Student: What surface of the target does this nanobody cover?

Tutor: A helical face of a DUF1311 domain-containing protein from Cyanobacteriota, with charged, polar and nonpolar side chains. The structures and binding outcomes here are all computed, not measured.

Student: The target sequence is: MQANSANSSSQSNPRSGAIDCSNPQTQQEMNQCAAQGYENADRELQAMYQQMQGQMSDNARSQLETAQKEWVEFRTAECHLEAKANEGGSMYPTVLYRCMERVTRDRMKQLQEQVNVKRQIVN
The starting nanobody, numbered sequentially rather than by an antibody scheme, is: QVQLQESGGGLVQAGGSLRLSCAASGRTFETYNVGWFRQAPGKEREFVATVNGLGTRTVYADFVKGRFTLSRDNAKNMVYLQMNSLKPEDTAVYYCGAQQTPSNIRPAKAYDYWGQGTQVTVSS

Here is the predicted structure of the unmutated complex.
Amino acid sequence: MQANSANSSSQSNPRSGAIDCSNPQTQQEMNQCAAQGYENADRELQAMYQQMQGQMSDNARSQLETAQKEWVEFRTAECHLEAKANEGGSMYPTVLYRCMERVTRDRMKQLQEQVNVKRQIVN
Amino acid sequence: QVQLQESGGGLVQAGGSLRLSCAASGRTFETYNVGWFRQAPGKEREFVATVNGLGTRTVYADFVKGRFTLSRDNAKNMVYLQMNSLKPEDTAVYYCGAQQTPSNIRPAKAYDYWGQGTQVTVSS
């Protein structure tokens, strides 16, 4: 029953800047939690993107890199448009980063569907 | 789009301090992660530190932890790199760069916008 001594870091390290986002209490906490959600989604997308690149020729990889760079610019422009009404207000980062998270997760779905179509054609 | 300009470099003796500034102009500065890189003659650009768009998370290269502090002031469109306990091996041109992919912050190729650089020279 003595399971695991490798996790004997018994205290959270407040220096890491971690926030409990299950119930943020202030607008500043909501802003940080929205940014964290966006950053987590971007991490998941990057992992998927790297997996895809590893399965491609150099030419196809280069084309994907170009498409992804242009998509990053789209994400920024779209979410600034969506957050425009909140510009200058305290809610602006929350609206902005929630949009950026959503658009990032939509991109993951789009890329996964492209992979599924390719596999289906082969099979 | 963002334009960046570094300042604050110079000549300093070993053990000394400098504060570098990166001034940004253009739209949407708060959506950019801003990183500092350095380049010594004959070497590739080397990651030093980066700060996220809100200024709530910083990442440092192992070789500069404890000596350098990165901060940002979005109201002024400024990023600051406080460099303490400088060593001769810190001699380089320092560049600030901006990018919008928070999960890929270390490689220089992930940064789309760059300043022109500021020289830091640390004499022994």

Binder Gly53, in CDR2, only grazes target Tyr97. What does p.Gly53Trp do to binding?

Tutor: It greatly weakens predicted binding, so the starting design remains the baseline, our best so far. No reliable binding arrangement emerges, perhaps because tryptophan cannot fit where glycine sits.

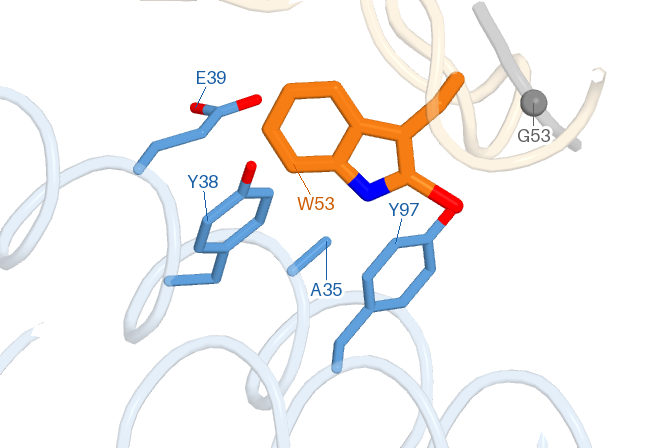
Binder p.Gly53Trp, old residue gray and new orange, with target Ala35, Tyr38, Glu39 and Tyr97 in blue. These views use one predicted model apiece and draw its polar contacts as dashes; the description keeps to bonds found in a majority of the models.

Student: Next door, binder Leu54 rests against target Asn31, Gln32, Ala35, Pro93 and Tyr97. Is p.Leu54Tyr worth it?

Tutor: Probably not; binding is predicted to fall sharply, so leucine stays. This candidate cannot be placed with confidence. A rigid, hydroxyl-tipped ring may not fit leucine's niche.

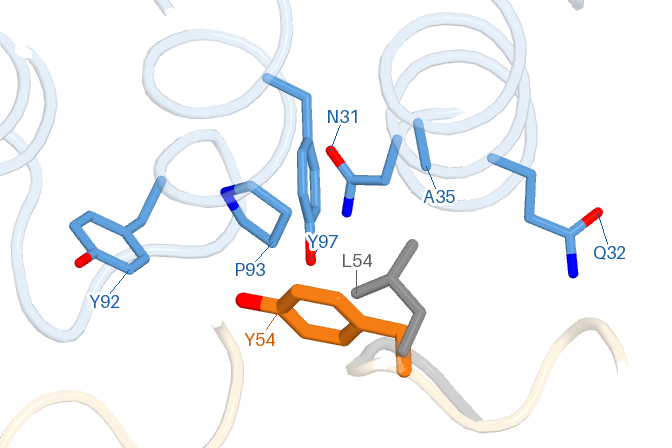
Binder p.Leu54Tyr, overlaid on the earlier pose, with target Gln32, Ala35, Pro93 and Tyr97.

Student: In CDR3, binder Pro102 touches target Tyr38, Glu39 and Asp42. Is binding better after p.Pro102Phe, or not?

Tutor: Better, the prediction says, making this the baseline. Phenylalanine keeps those partners and adds a backbone hydrogen bond to Asp42, while the pose shifts and binder Ser103 releases that aspartate. The larger nonpolar surface and a backbone NH, which proline lacks, plausibly help.

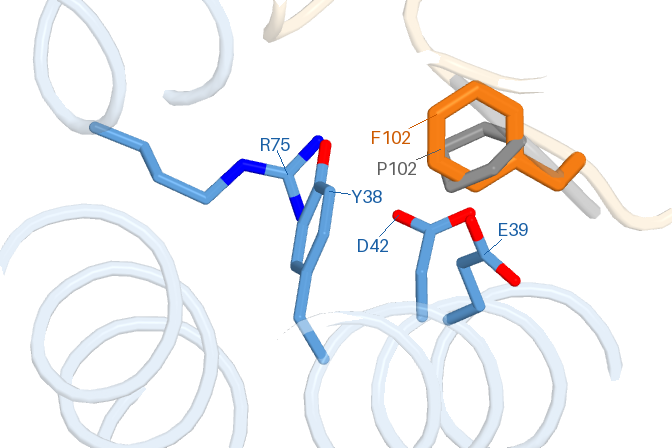
Binder p.Pro102Phe with target Tyr38, Glu39, Asp42 and Arg75.

Student: Back to binder Leu54, nestled among target Ala35, Pro93, Tyr97 and their neighbors. Is p.Leu54Thr expected to bind less well than the baseline?

Tutor: Yes, much weaker binding is predicted, and it is dropped. Its placement is uncertain, but threonine is probably too short and polar to replace leucine's packing.

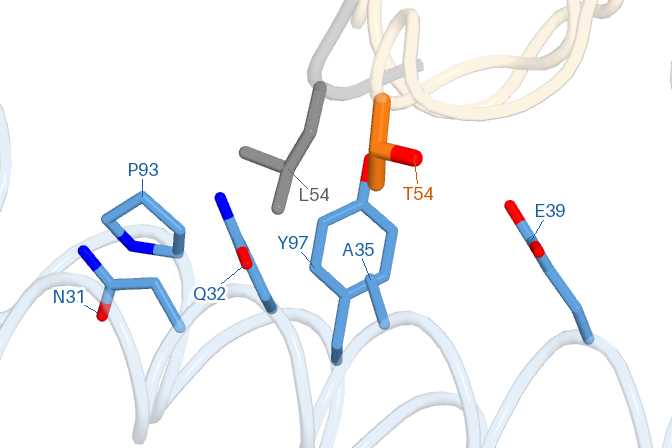
Binder p.Leu54Thr with target Asn31, Gln32, Ala35, Pro93 and Tyr97.

Student: Binder Phe102 now lies against target Tyr38, Glu39 and Asp42. Would p.Phe102Met hurt the grip?

Tutor: No, predicted binding holds about steady, and phenylalanine stays. Methionine preserves the packing and backbone bond and reaches target Arg43, while binder Ser103 leaves target Gln46. An aromatic ring seems unnecessary here.

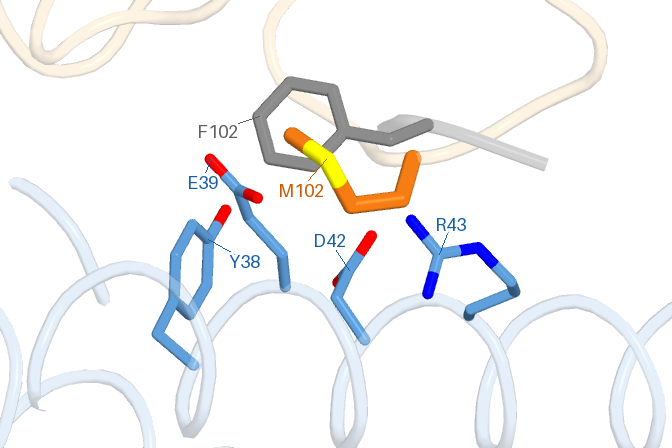
Binder p.Phe102Met with target Tyr38, Glu39, Asp42 and Arg43.

Student: In CDR1, binder Thr28 touches target Thr76 and His80. What does p.Thr28Asp do?

Tutor: It weakens modelled binding and is set aside. Aspartate keeps both contacts and hydrogen-bonds to His80, but binder Tyr113 loses its bond to target Glu73. That loss, or the cost of partly burying a charge, may outweigh the new bond.

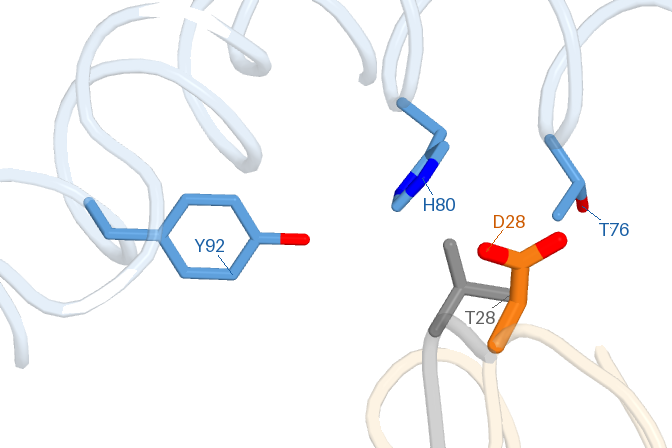
Binder p.Thr28Asp with target Thr76, His80 and Tyr92.

Student: Binder Asn52 hydrogen-bonds to target Glu39, part of the patch beneath binder Phe102. Is p.Asn52Arg/p.Phe102Arg worthwhile?

Tutor: Probably not; a steep fall is predicted, and neither is kept. No trustworthy pose results. Although the patch is acidic, long charged side chains may disrupt its fit. Neither substitution can be blamed individually.

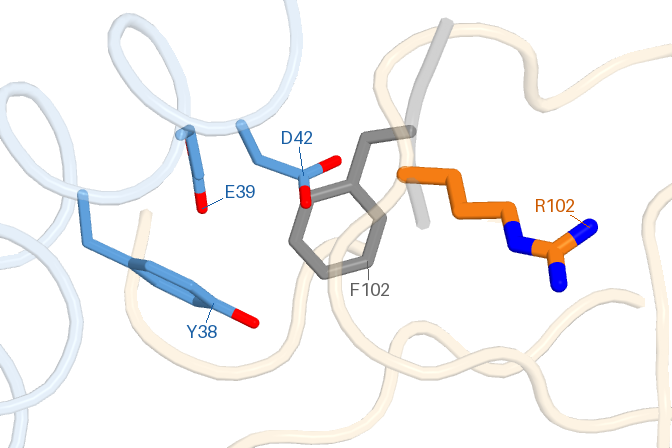
Binder p.Phe102Arg, overlaid on the earlier pose, with target Tyr38, Glu39 and Asp42.

Student: Binder Thr31, in CDR1, leans on target Leu96 and Met100. Is binding better after p.Thr31Val?

Tutor: Yes, it is predicted to be better, and this becomes the baseline. Valine keeps both contacts, and swapping a hydroxyl for a methyl likely suits these greasy partners. Elsewhere, binder Gln100 gains a hydrogen bond to target Glu73, while binder Glu30 loses one to target Tyr92.

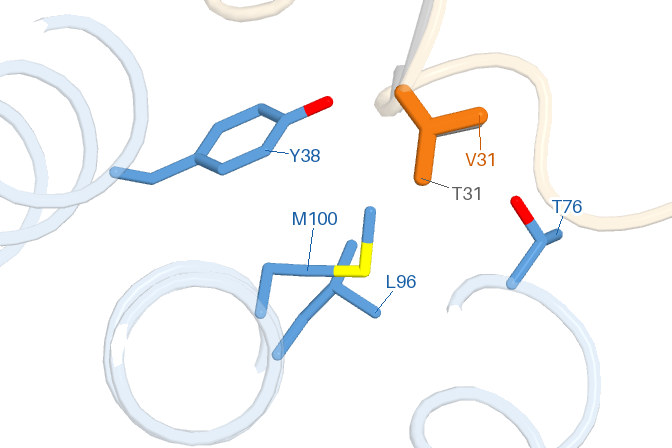
Binder p.Thr31Val with target Tyr38, Thr76, Leu96 and Met100.

Student: Binder Ser103, in CDR3, contacts target Gln46. Would one expect p.Ser103Asn to bind less well?

Tutor: Yes, weaker binding is predicted, so serine remains. Asparagine retains that contact and hydrogen-bonds to target Gln50, but binder Glu30 comes away from target Tyr92. Accommodating the larger side chain may disturb distant packing.

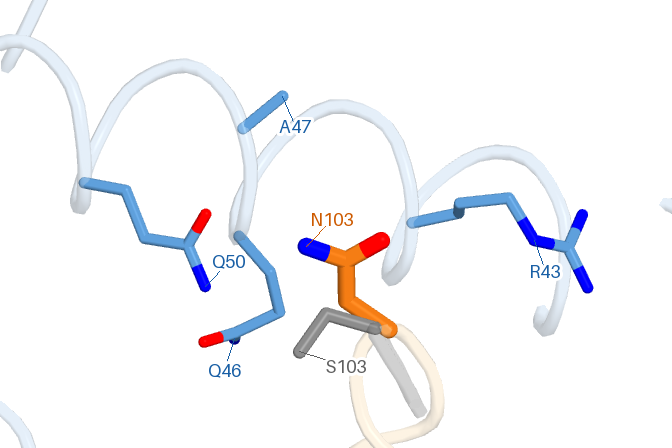
Binder p.Ser103Asn with target Arg43, Gln46, Ala47 and Gln50.

Student: Binder Leu54 still fills its niche, now with a backbone hydrogen bond to target Tyr97. Would p.Leu54Val hurt the grip?

Tutor: Yes, predicted binding weakens greatly, and leucine stays. Valine holds target Ala35 and Tyr97, backbone bond included, but loses Asn31, Gln32 and Pro93. Together with tyrosine and threonine, this suggests that leucine's length and shape matter beyond simple hydrophobicity.

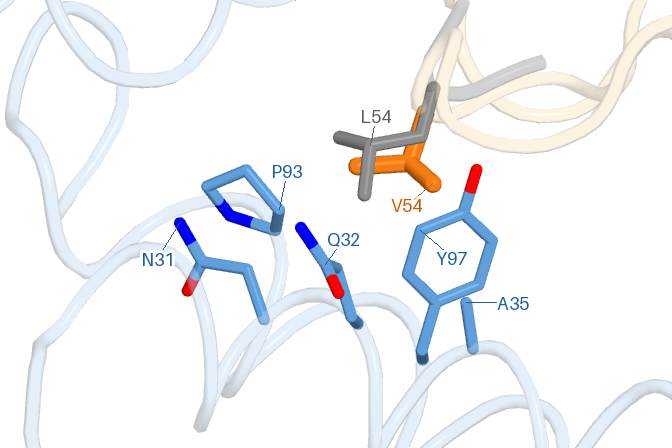
Binder p.Leu54Val with target Asn31, Gln32, Ala35, Pro93 and Tyr97.

Student: Binder Asn33, in CDR1, has no lasting target contact. What does p.Asn33Ile do?

Tutor: Nothing notable; computed binding holds steady, and the baseline stands. Binder Val31 picks up target Thr76, but isoleucine itself finds no consistent partner, which probably explains the indifference.

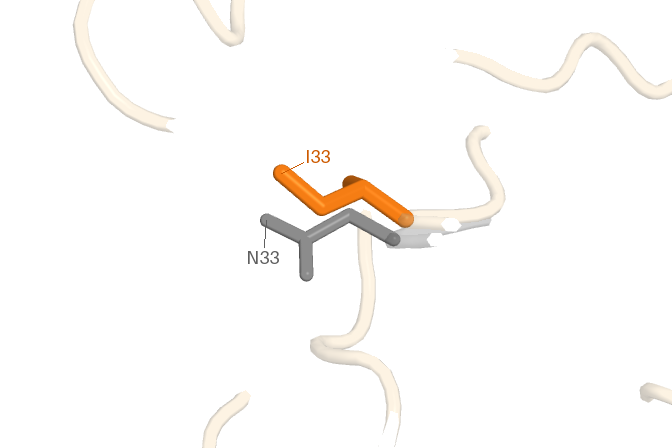
Binder p.Asn33Ile, with no target residue near enough to draw.

Student: In CDR3, binder Ser103 touches target Gln46, and binder Tyr113 hydrogen-bonds to target Glu73. Is p.Ser103Ala/p.Tyr113Ser worth it?

Tutor: Probably not; binding is predicted to fall, so both are dropped. Alanine still touches Gln46, but Glu73 loses its bonds to binder position 113 and the backbone of binder Gln1. That could explain the decline, though the substitutions are not separated.

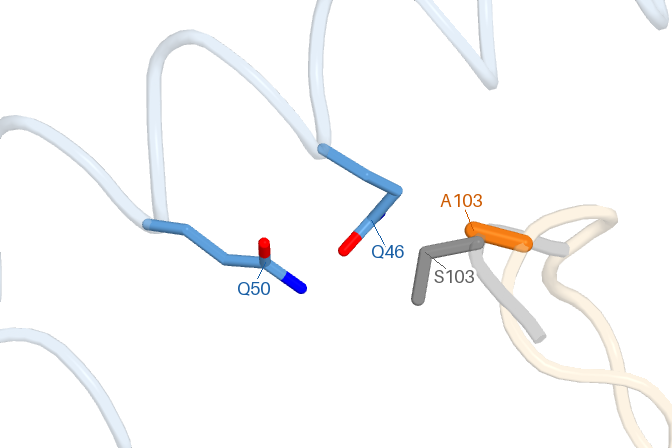
Binder p.Ser103Ala with target Gln46 and Gln50.

Student: Binder Thr28 now touches target Thr76 and Leu96 and hydrogen-bonds to His80. Binder Glu30 meets target Tyr92, and its backbone bonds to Tyr97. Is binding better after p.Thr28Ser/p.Glu30Ile, or not?

Tutor: Better, as modelled, and both enter the baseline. Serine keeps only the His80 bond. Isoleucine retains the backbone bond and spreads over target Tyr92, Pro93, Leu96 and Tyr97, although binder Leu54 loses its own bond to Tyr97. Fuller coverage of this hydrophobic patch is a plausible reason, but the credit belongs to the pair.

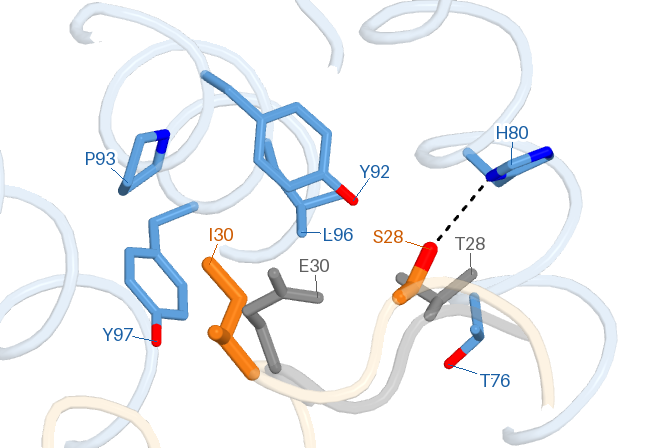
Binder p.Thr28Ser/p.Glu30Ile with target Thr76, His80, Tyr92, Pro93, Leu96 and Tyr97.

Student: Binder Gln99, in CDR3, makes no persistent target contact. Is p.Gln99Lys expected to bind less well than the baseline?

Tutor: Yes, far weaker binding is predicted, so glutamine stays. Lysine finds no steady partner either, but its neighbors change. Binder Gln100 loses its backbone bond to target Arg75, binder Thr101 trades target Val72 for Asp42, and binder Phe102 stops packing against that aspartate. Glutamine may support the loop's shape.

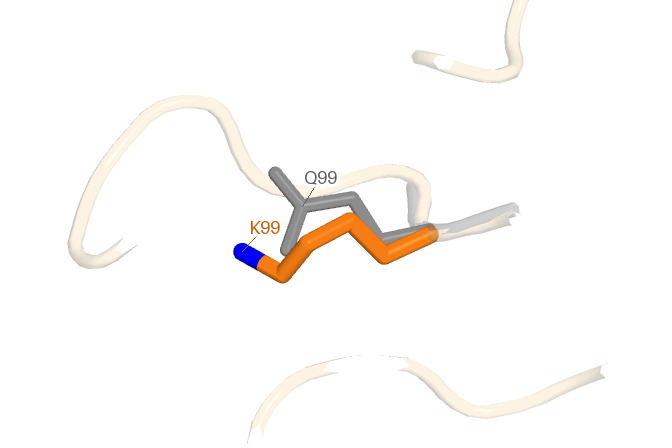
Binder p.Gln99Lys, with no target residue near enough to draw.

Student: Binder Asp112, also in CDR3, just brushes target Lys69. Would p.Asp112Lys hurt the grip?

Tutor: No, binding is expected to stay about level, and the baseline is unchanged. Lysine forms a salt bridge with target Glu73, but competition from water may cancel its benefit.

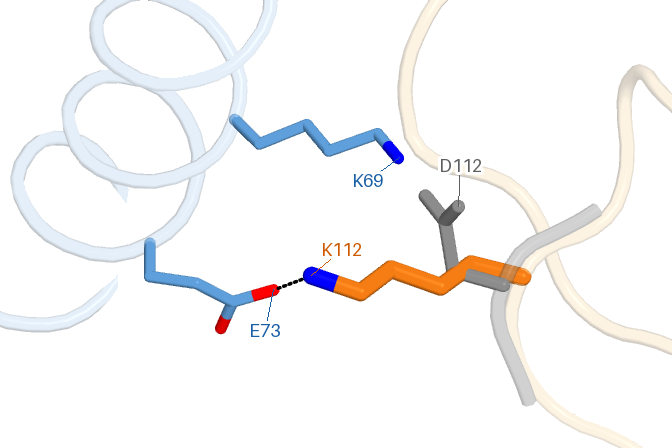
Binder p.Asp112Lys with target Lys69 and Glu73.

Student: Which candidate is best overall?

Tutor: The one carrying p.Thr28Ser/p.Glu30Ile/p.Thr31Val/p.Pro102Phe, predicted to bind far better than the start, with a confidently modelled interface. Its sequence is: QVQLQESGGGLVQAGGSLRLSCAASGRSFIVYNVGWFRQAPGKEREFVATVNGLGTRTVYADFVKGRFTLSRDNAKNMVYLQMNSLKPEDTAVYYCGAQQTFSNIRPAKAYDYWGQGTQVTVSS

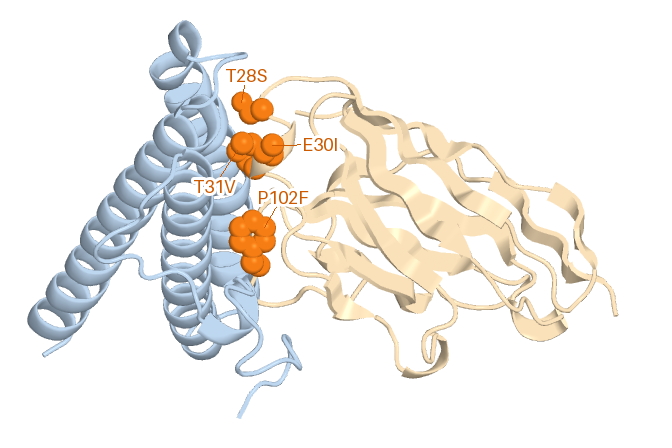
The final complex, target pale blue and binder pale orange, with side chains that differ from the start as orange spheres.

Student: So what does this target want from a binder?

Tutor: The predictions favor well-fitted nonpolar side chains. On the binder, that means Val31 against target Leu96 and Met100, Ile30 (introduced alongside Ser28) over the patch around target Tyr92, and leucine at 54. Position 102 suits phenylalanine or methionine, with a backbone bond to target Asp42.

Polar contacts surround these: binder Ser28 with target His80, binder Asn52 and Arg57 with target Glu39, and binder Gln100 and Tyr113 with target Glu73.

The predictions disfavor bulk at binder position 53, resizing 54, aspartate at 28, lysine at 99, asparagine at 103, paired arginines at 52 and 102, and trimming 103 and 113 together. They favor preserving the loops' fit over simply adding a hydrogen bond or salt bridge.